Designing a nanobody against Schizosaccharomyces pombe omh6

Target, O-glycoside alpha-1,2-mannosyltransferase homolog 6 (omh6), possibly a single domain: MYFLILFSSNAELGEVLRTMRSVEDRFNKRFHYPWTFYGMDEFTEYFMSTTSTIASGHCEYGTKGITYTNHLQFILTISYLVHWDLSQVKPLVENNRLYQQRADALAQENLSYVYSPLFHSFQDWVVRSLLYHPQLEYDYVWRIEPGLKLVCEEKKDIFSTFKDSDIVFTNHVCERKHSGIYAMEEAIEEYKILNTQGDFSNIWVYSNNYTYCKYWPFNEILSLKQIRHNQTYTNLINYLLGSGGTYYHRWTESDILSAAFGVLRARANHMESVGFFLNDDVHYCPETIPYTGRCACL

Starting nanobody (VHH): EVQLLESGGGEVQPGGSLRLSCAASGFTFSHYYISWYRQAPGKQREWVSTITSGGNTNYAESVKGRFTISRDNAKNTLYLQMSSLRAEDTAVYYCARDTPYFGELSYRSYDYWGQGTLVTVKP

A model of the two together, with the target as the first chain:
Amino acid sequence: MYFLILFSSNAELGEVLRTMRSVEDRFNKRFHYPWTFYGMDEFTEYFMSTTSTIASGHCEYGTKGITYTNHLQFILTISYLVHWDLSQVKPLVENNRLYQQRADALAQENLSYVYSPLFHSFQDWVVRSLLYHPQLEYDYVWRIEPGLKLVCEEKKDIFSTFKDSDIVFTNHVCERKHSGIYAMEEAIEEYKILNTQGDFSNIWVYSNNYTYCKYWPFNEILSLKQIRHNQTYTNLINYLLGSGGTYYHRWTESDILSAAFGVLRARANHMESVGFFLNDDVHYCPETIPYTGRCACL
Amino acid sequence: EVQLLESGGGEVQPGGSLRLSCAASGFTFSHYYISWYRQAPGKQREWVSTITSGGNTNYAESVKGRFTISRDNAKNTLYLQMSSLRAEDTAVYYCARDTPYFGELSYRSYDYWGQGTLVTVKP
């Protein structure tokens, strides 16, 4: 089963509606896949009524008030948040000398949000939700960022085209390695030593001593079947989460997921036939543009 | 350009109250989470409170029950009402734009800080 997912907030409703109109007009009006909205705040009735009116498929809203009762299976130092607020994660950051020392060091490397428990807890929450959120019990998810628009009509079913992939990506993003990224690489090398039976590969799509490239997370298809139900994936991702690296090393969810896909030799395919743009800043044009696709690729 | 301007700091006796303000400009204030941070002399910067775009509030344990964060989206202004002030609350208080943003693009991951306003609680 396939579905469309948006990580969003009530404040982004305008961009969400523009994205949904584009995706519905150019793709989903023919396929009626469900939409799942996932956010830190409770969605308002206005958000839910306006988005559900546009959707051609069923809408689900994954916020507080979902009955998340699996905390016993996942009793670690970090549990799922029942409410999307920072008070439930503050024991990880408040009066935590290691957290504060690492935040100061990372600030000297010109990283943003190094002091923000909101940013750190959100990165952790996204990854844990992909693993464990009870509303995400589908085989595949298409992750779509608010502000994304399709360049062409997509008459073929995008999901069936890529059904055997672990990840379907559109682009790579390359960044300078910060001290937190070196810490992730070190943690993964330790993981490999502890798990000598694994078939492991390079961590990143590309890297050198100073730069790493990872899958861009804002227009991708993920196999939740692999992420949730393959113990090889769940073991590595839980090892990374259990280190607290989103808090202590400012790891992002795309750092964790891209590293796991790289190390575990994920079956990655390029979404080369599907053009998109995100706001005015980023876009991808397919190499072949069909005459009948009503395309706006420049 | 993004600007955050704190005001309302000053000297106060233990047990007293102050109200801090943060005037925001250069971005759509109602779309962002905004946070208060503080830094005491010789100490590391620490989180105090956050208010979400939807109005939900969060507090550090050290200030819970004594501080109240609020926002007025019509005036693009963030507030921190501080009461029952203690000597350990002495710090420079900063407002910072935080993000409800669920993705990461390098040009949208920048945080922005105000200049700070000094709060002194006399011993």

In the starting complex, the binder's framework lies against target Y115 and P117, while CDR1 and CDR2 hydrogen bond to target D41. CDR3 touches target Y113, the helical target residues L118 and F122, and an area where target F218 neighbours the acidic E145 and E175. Numbering is sequential along each chain, with no antibody scheme, and residues belong to the binder unless identified as the target's. All structures and outcomes here are predicted by computation, and none has been measured.

1. H31 in CDR1 rests against target A11, and R97 at the base of CDR3 grazes target Y113. How does a mutant with H31R and R97A compare with the starting design? Result: It is far inferior by the score, and the starting design remains the current lead. The mutant cannot be placed reliably on the target, so no contacts explain the loss.

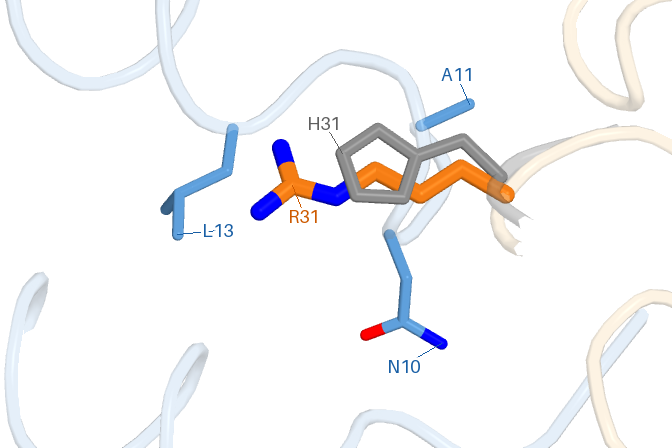
H31R near target N10, A11 and L13, with the old binder overlaid on the new pose, the old side chain gray, the new one orange and target residues blue. The close-ups each come from a single predicted structure, whose polar contacts are dashed; some don't hold up in repeat predictions, and the text doesn't count them.

2. In CDR3, P100 brushes target S9 and Y101 hydrogen bonds to target E145. What happens when P100L and Y101W accompany R97A? Result: By the score, this mutant is far inferior and is dropped. Its pose is uncertain. Losing proline's rigidity or tyrosine's hydroxyl could matter, as could losing R97.

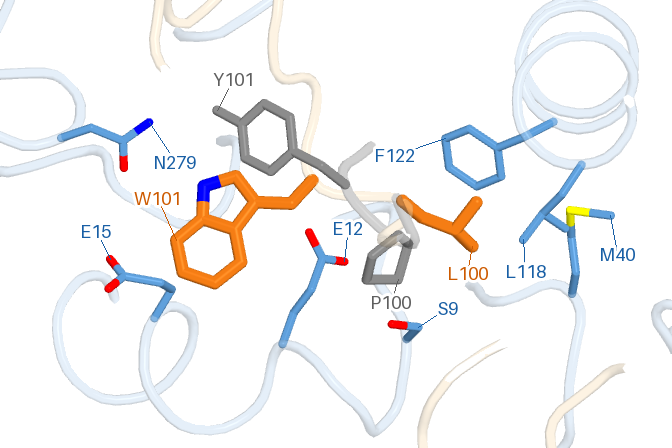
Y101W and P100L among target S9, E12, E15, L118 and F122.

3. What if R97A is paired with Y101R, putting a positive charge in place of the ring that bonds to target E145? Result: The current lead stays, as the mutant is far inferior by the score. No dependable pose emerges, so there is no evidence that the new arginine pairs with the glutamate.

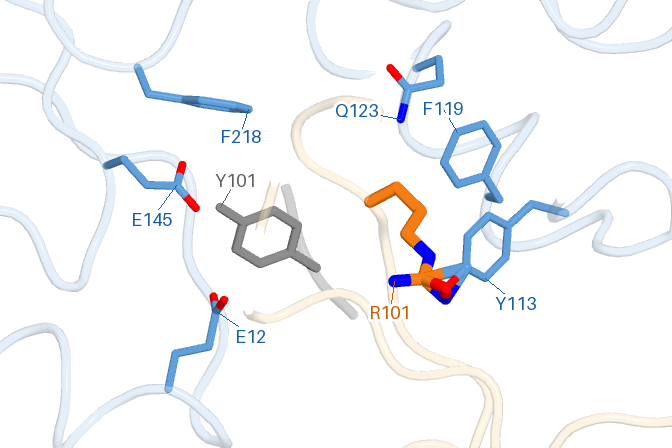
Y101R with target E12, Y113, F119, E145 and F218.

4. S106 in CDR3 has no lasting contact with the target. How does S106R fare together with R97A? Result: The mutant is probably inferior by the score and is set aside, again without a reliable pose. Every mutant so far shares R97A, which suggests that R97 may support the shape of CDR3, although the substitution is never made alone.

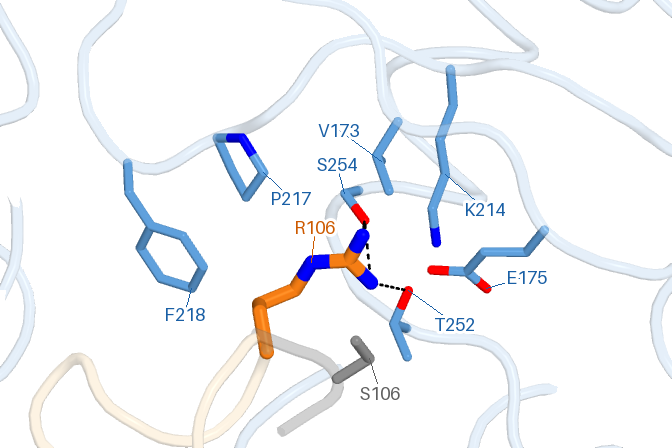
S106R near target V173, E175, F218 and S254, with the old binder overlaid on the new pose.

5. E104 touches target F218 and hydrogen bonds to target S254, but lies near the like charge of target E175. L105 also touches target F218, Y107 has no steady partner, the S109 backbone bonds to target S112, and Y110 skims target S112 and Y113. What follows from changing this CDR3 stretch with E104Y, L105K, Y107H, S109G and Y110S? Result: The mutant is superior by the score and becomes the current lead. Y104 nestles among target E145, W216, F218, L278, D281 and V282, with a backbone hydrogen bond to that glutamate. H107 meets target F218, and the unchanged R108 gains a salt bridge to target D281, while K105, G109 and S110 make only glancing contacts. Exchanging a repelled charge for a well-packed ring is a plausible reason, but the five substitutions cannot be credited separately.

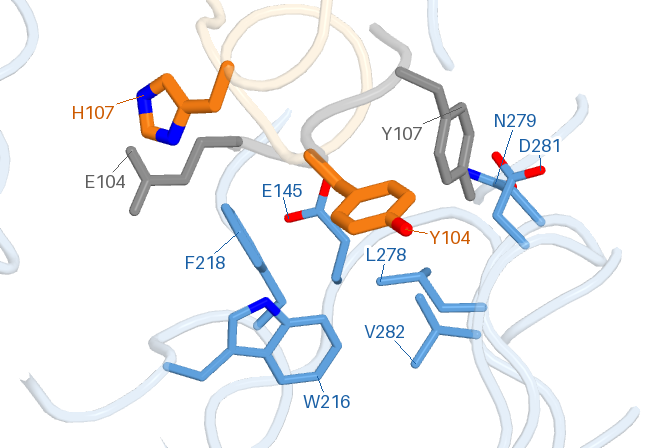
E104Y and Y107H with target E145, W216, F218, L278 and D281, the old binder overlaid on the new pose.

6. S53 in CDR2 hydrogen bonds to target D41, and R108 pairs with target D281. Y101 lies among target F7, S8, E12, F122 and P146 while bonding to target E145. What do S53N, Y101E and R108H do? Result: They give a mutant far inferior by the score, with no trustworthy pose, and none is kept. Y101E would bring a negative charge close to two target glutamates, and R108H would probably forfeit the salt bridge, but any of the three could contribute.

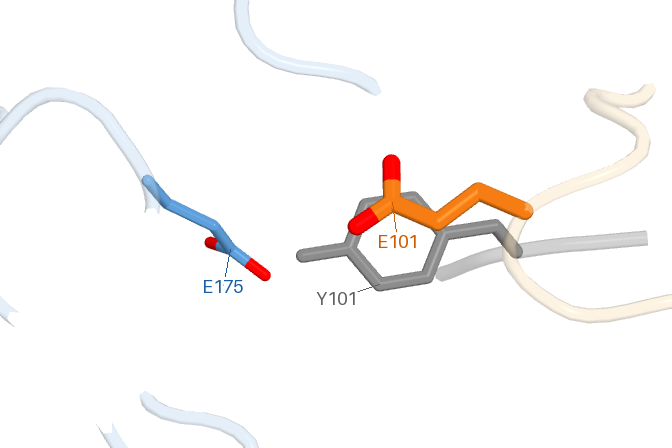
Y101E and target E175, with the old binder overlaid on the new pose.

7. Y33 in CDR1 contacts target D41 and L118, and F102 in CDR3 sits against target Y113, L118, F119 and F122. What is the effect of enlarging both rings with Y33W and F102W? Result: The score is essentially unchanged, and so is the current lead. W33 adds contacts with target M40 and V82 and a hydrogen bond to target D41, while W102 keeps the same partners. Framework Y37 and Q44 gain hydrogen bonds, but the R108 salt bridge disappears, so gains and losses may cancel.

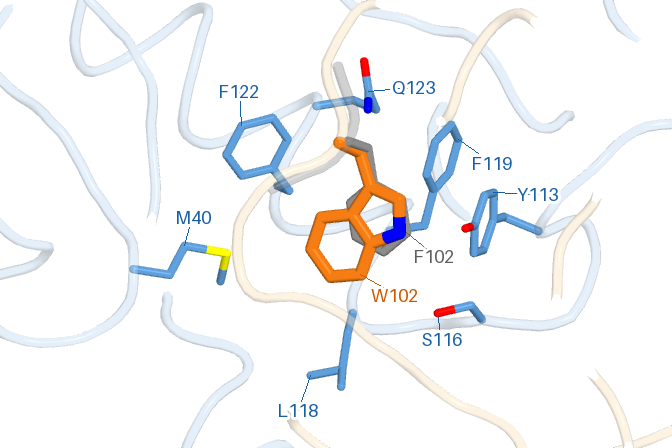
F102W beside target Y113, L118, F119 and F122.

8. T50 in CDR2 has no consistent target contact. In CDR3, H107 leans on target F218, while D111 touches target S112 and Y113 and bonds to the latter's backbone. How does a mutant with T50V, H107F and D111Q compare? Result: Superior by the score, it takes over as the current lead. V50 lightly touches target L86 and L118, F107 stays on target F218, and Q111 keeps only the packing against target Y113. The less polar side chains at 50 and 107 may suit their hydrophobic neighbours, though the contacts single out no cause.

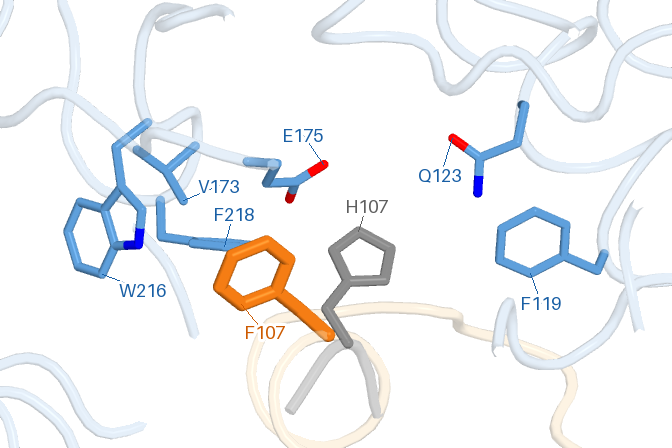
H107F with target F119, V173, E175, W216 and F218.

9. A96, at the start of CDR3, makes no regular contact, F107 touches target F218, and Q111 touches target Y113. What comes of A96T, F107Y and Q111D? Result: This combination is inferior by the score and is discarded. Y107 adds contact with target V173 and a hydrogen bond to target E175, D111 regains target S112, and T96 has no steady partner. Elsewhere, Y33 and T52 reach target W84, but Y101 stops packing against target E145 and R108 loses its salt bridge. These losses may outweigh the gains, but they cannot be traced to one substitution.

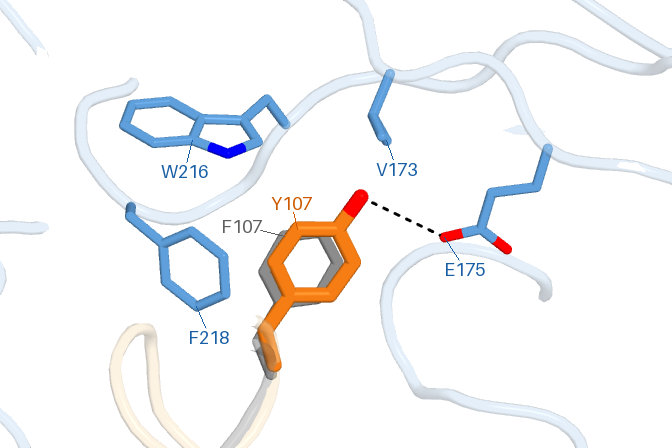
F107Y with target V173, E175, W216 and F218.

10. F102 still lies against target Y113, L118, F119 and F122. What does F102W do alone? Result: The mutant is about level by the score, so F102 stays. W102 also reaches target M40, and small contacts form elsewhere, but neighbouring Y101 loses touch with target F122 and its bond to the backbone of target F7. The patch seems to accept a larger ring without rewarding it.

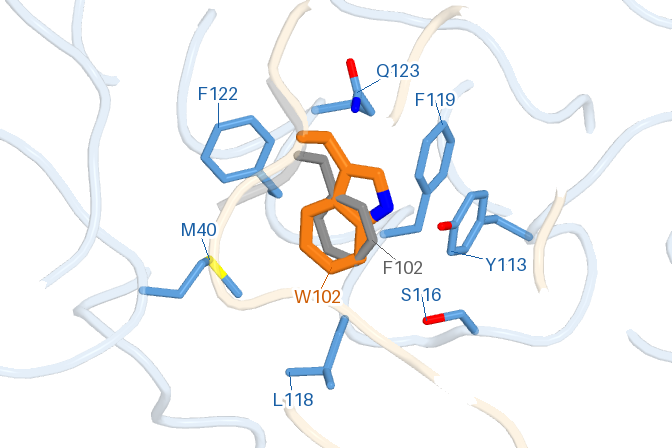
F102W with target M40, Y113, L118, F119 and F122.

11. F107 rests on target F218. How does F107Y fare as a single substitution? Result: It is slightly superior by the score, giving a new current lead. The ring remains on target F218 and now hydrogen bonds to target E175, while G109 gains a backbone bond to target S112. The added hydroxyl probably explains the small gain, which suggests that mutant 9 suffers from A96T, Q111D or both.

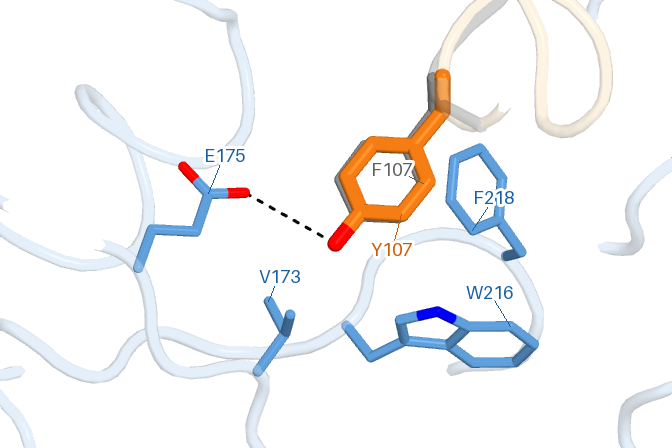
F107Y beside target V173, E175, W216 and F218.

12. In the current lead, N58 in CDR2 contacts target W84, and K105 in CDR3 forms a salt bridge with target E15. What happens with N58M and K105R? Result: The score hardly moves, and neither is carried forward. R105 preserves the salt bridge and adds a hydrogen bond to target N279, whereas M58 leaves target W84 and only grazes target L118. Either positive side chain appears to serve at 105, though opposing effects could be hidden in the pair.

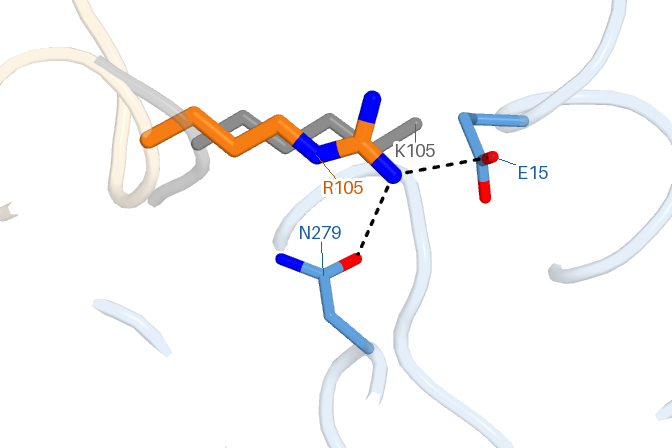
K105R with target E15 and N279.

13. Y107 bonds to target E175 and lies on target F218, and Q111 touches target Y113. Where do Y107F and Q111Y leave the design? Result: By the score it is inferior, so the current lead holds. F107 contacts target F119, F218 and T252 but cannot make the hydrogen bond, and Y111 finds no partner beyond target Y113. Y101 and Y104 also lose some contacts. Since the hydroxyl at 107 makes only a slight difference alone, the bulkier residue at 111 may add to the cost.

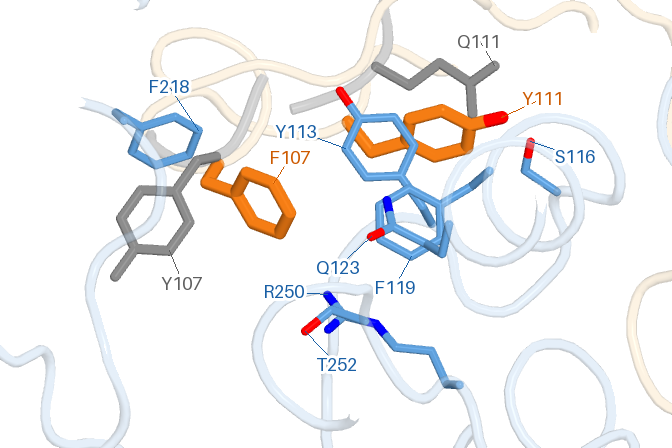
Y107F and Q111Y with target Y113, F119, F218 and T252.

14. Y104 is surrounded by target E145, W216, F218, L278, N279, D281 and V282, and hydrogen bonds to that aspartate. What is the effect of Y104L? Result: The mutant is inferior by the score, and Y104 is retained. L104 keeps the backbone bond to target E145 and much of the packing, but loses target N279 and V282 and the bond to target D281. The hydrogen bonds from Y107 and G109 also vanish, although framework Q44 gains others. This pocket seems to prefer tyrosine's reach and hydroxyl to a shorter, purely hydrophobic side chain.

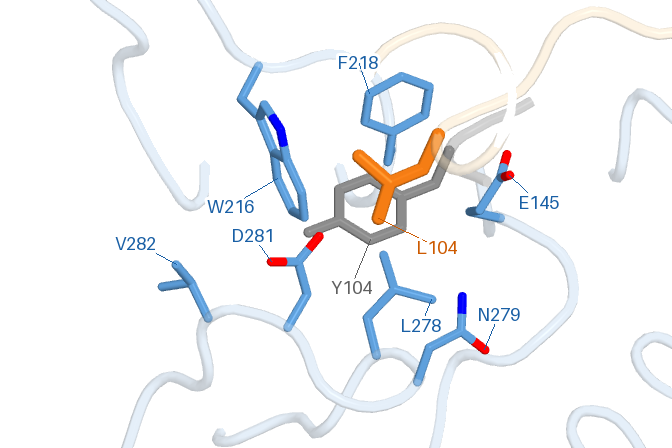
Y104L among target E145, W216, F218, L278, N279, D281 and V282.

The best design overall is mutant 11: EVQLLESGGGEVQPGGSLRLSCAASGFTFSHYYISWYRQAPGKQREWVSVITSGGNTNYAESVKGRFTISRDNAKNTLYLQMSSLRAEDTAVYYCARDTPYFGYKSYRGSQYWGQGTLVTVKP

It carries T50V, E104Y, L105K, S109G, Y110S and D111Q, with position 107 back at its original tyrosine. It is far superior to the starting design by the score, and its interface is predicted with confidence.

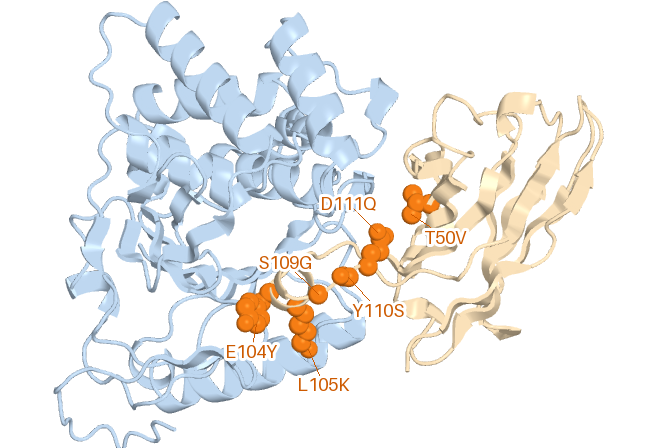
The whole final complex, with the target pale blue, the binder pale orange and side chains that differ from the start as orange spheres.

Against this target, the predictions favor an aromatic CDR3 whose rings pack closely and whose hydroxyls reach acidic residues. Single substitutions support tyrosine at 104, bonded to target D281, and more modestly tyrosine at 107, between target F218 and E175. Position 102 takes phenylalanine or tryptophan about equally against target L118, F119 and F122. Y101, bonded to target E145, also looks worth keeping, although it is only ever replaced alongside other residues.

Around these rings, the favored models place positive side chains at 105 and 108, facing target E15 and D281. They also set Y33 on target D41, V50 and N58 on target W84, Q111 on target Y113, and framework Y37, R45 and W47 over target Y115 and P117. The predictions argue against leucine at 104 and show no net benefit from tryptophan at 33 and 102. More tentatively, because the evidence comes from combined substitutions, they advise against acidic residues at 101 or 104, tyrosine at 111, and removing R97 or R108.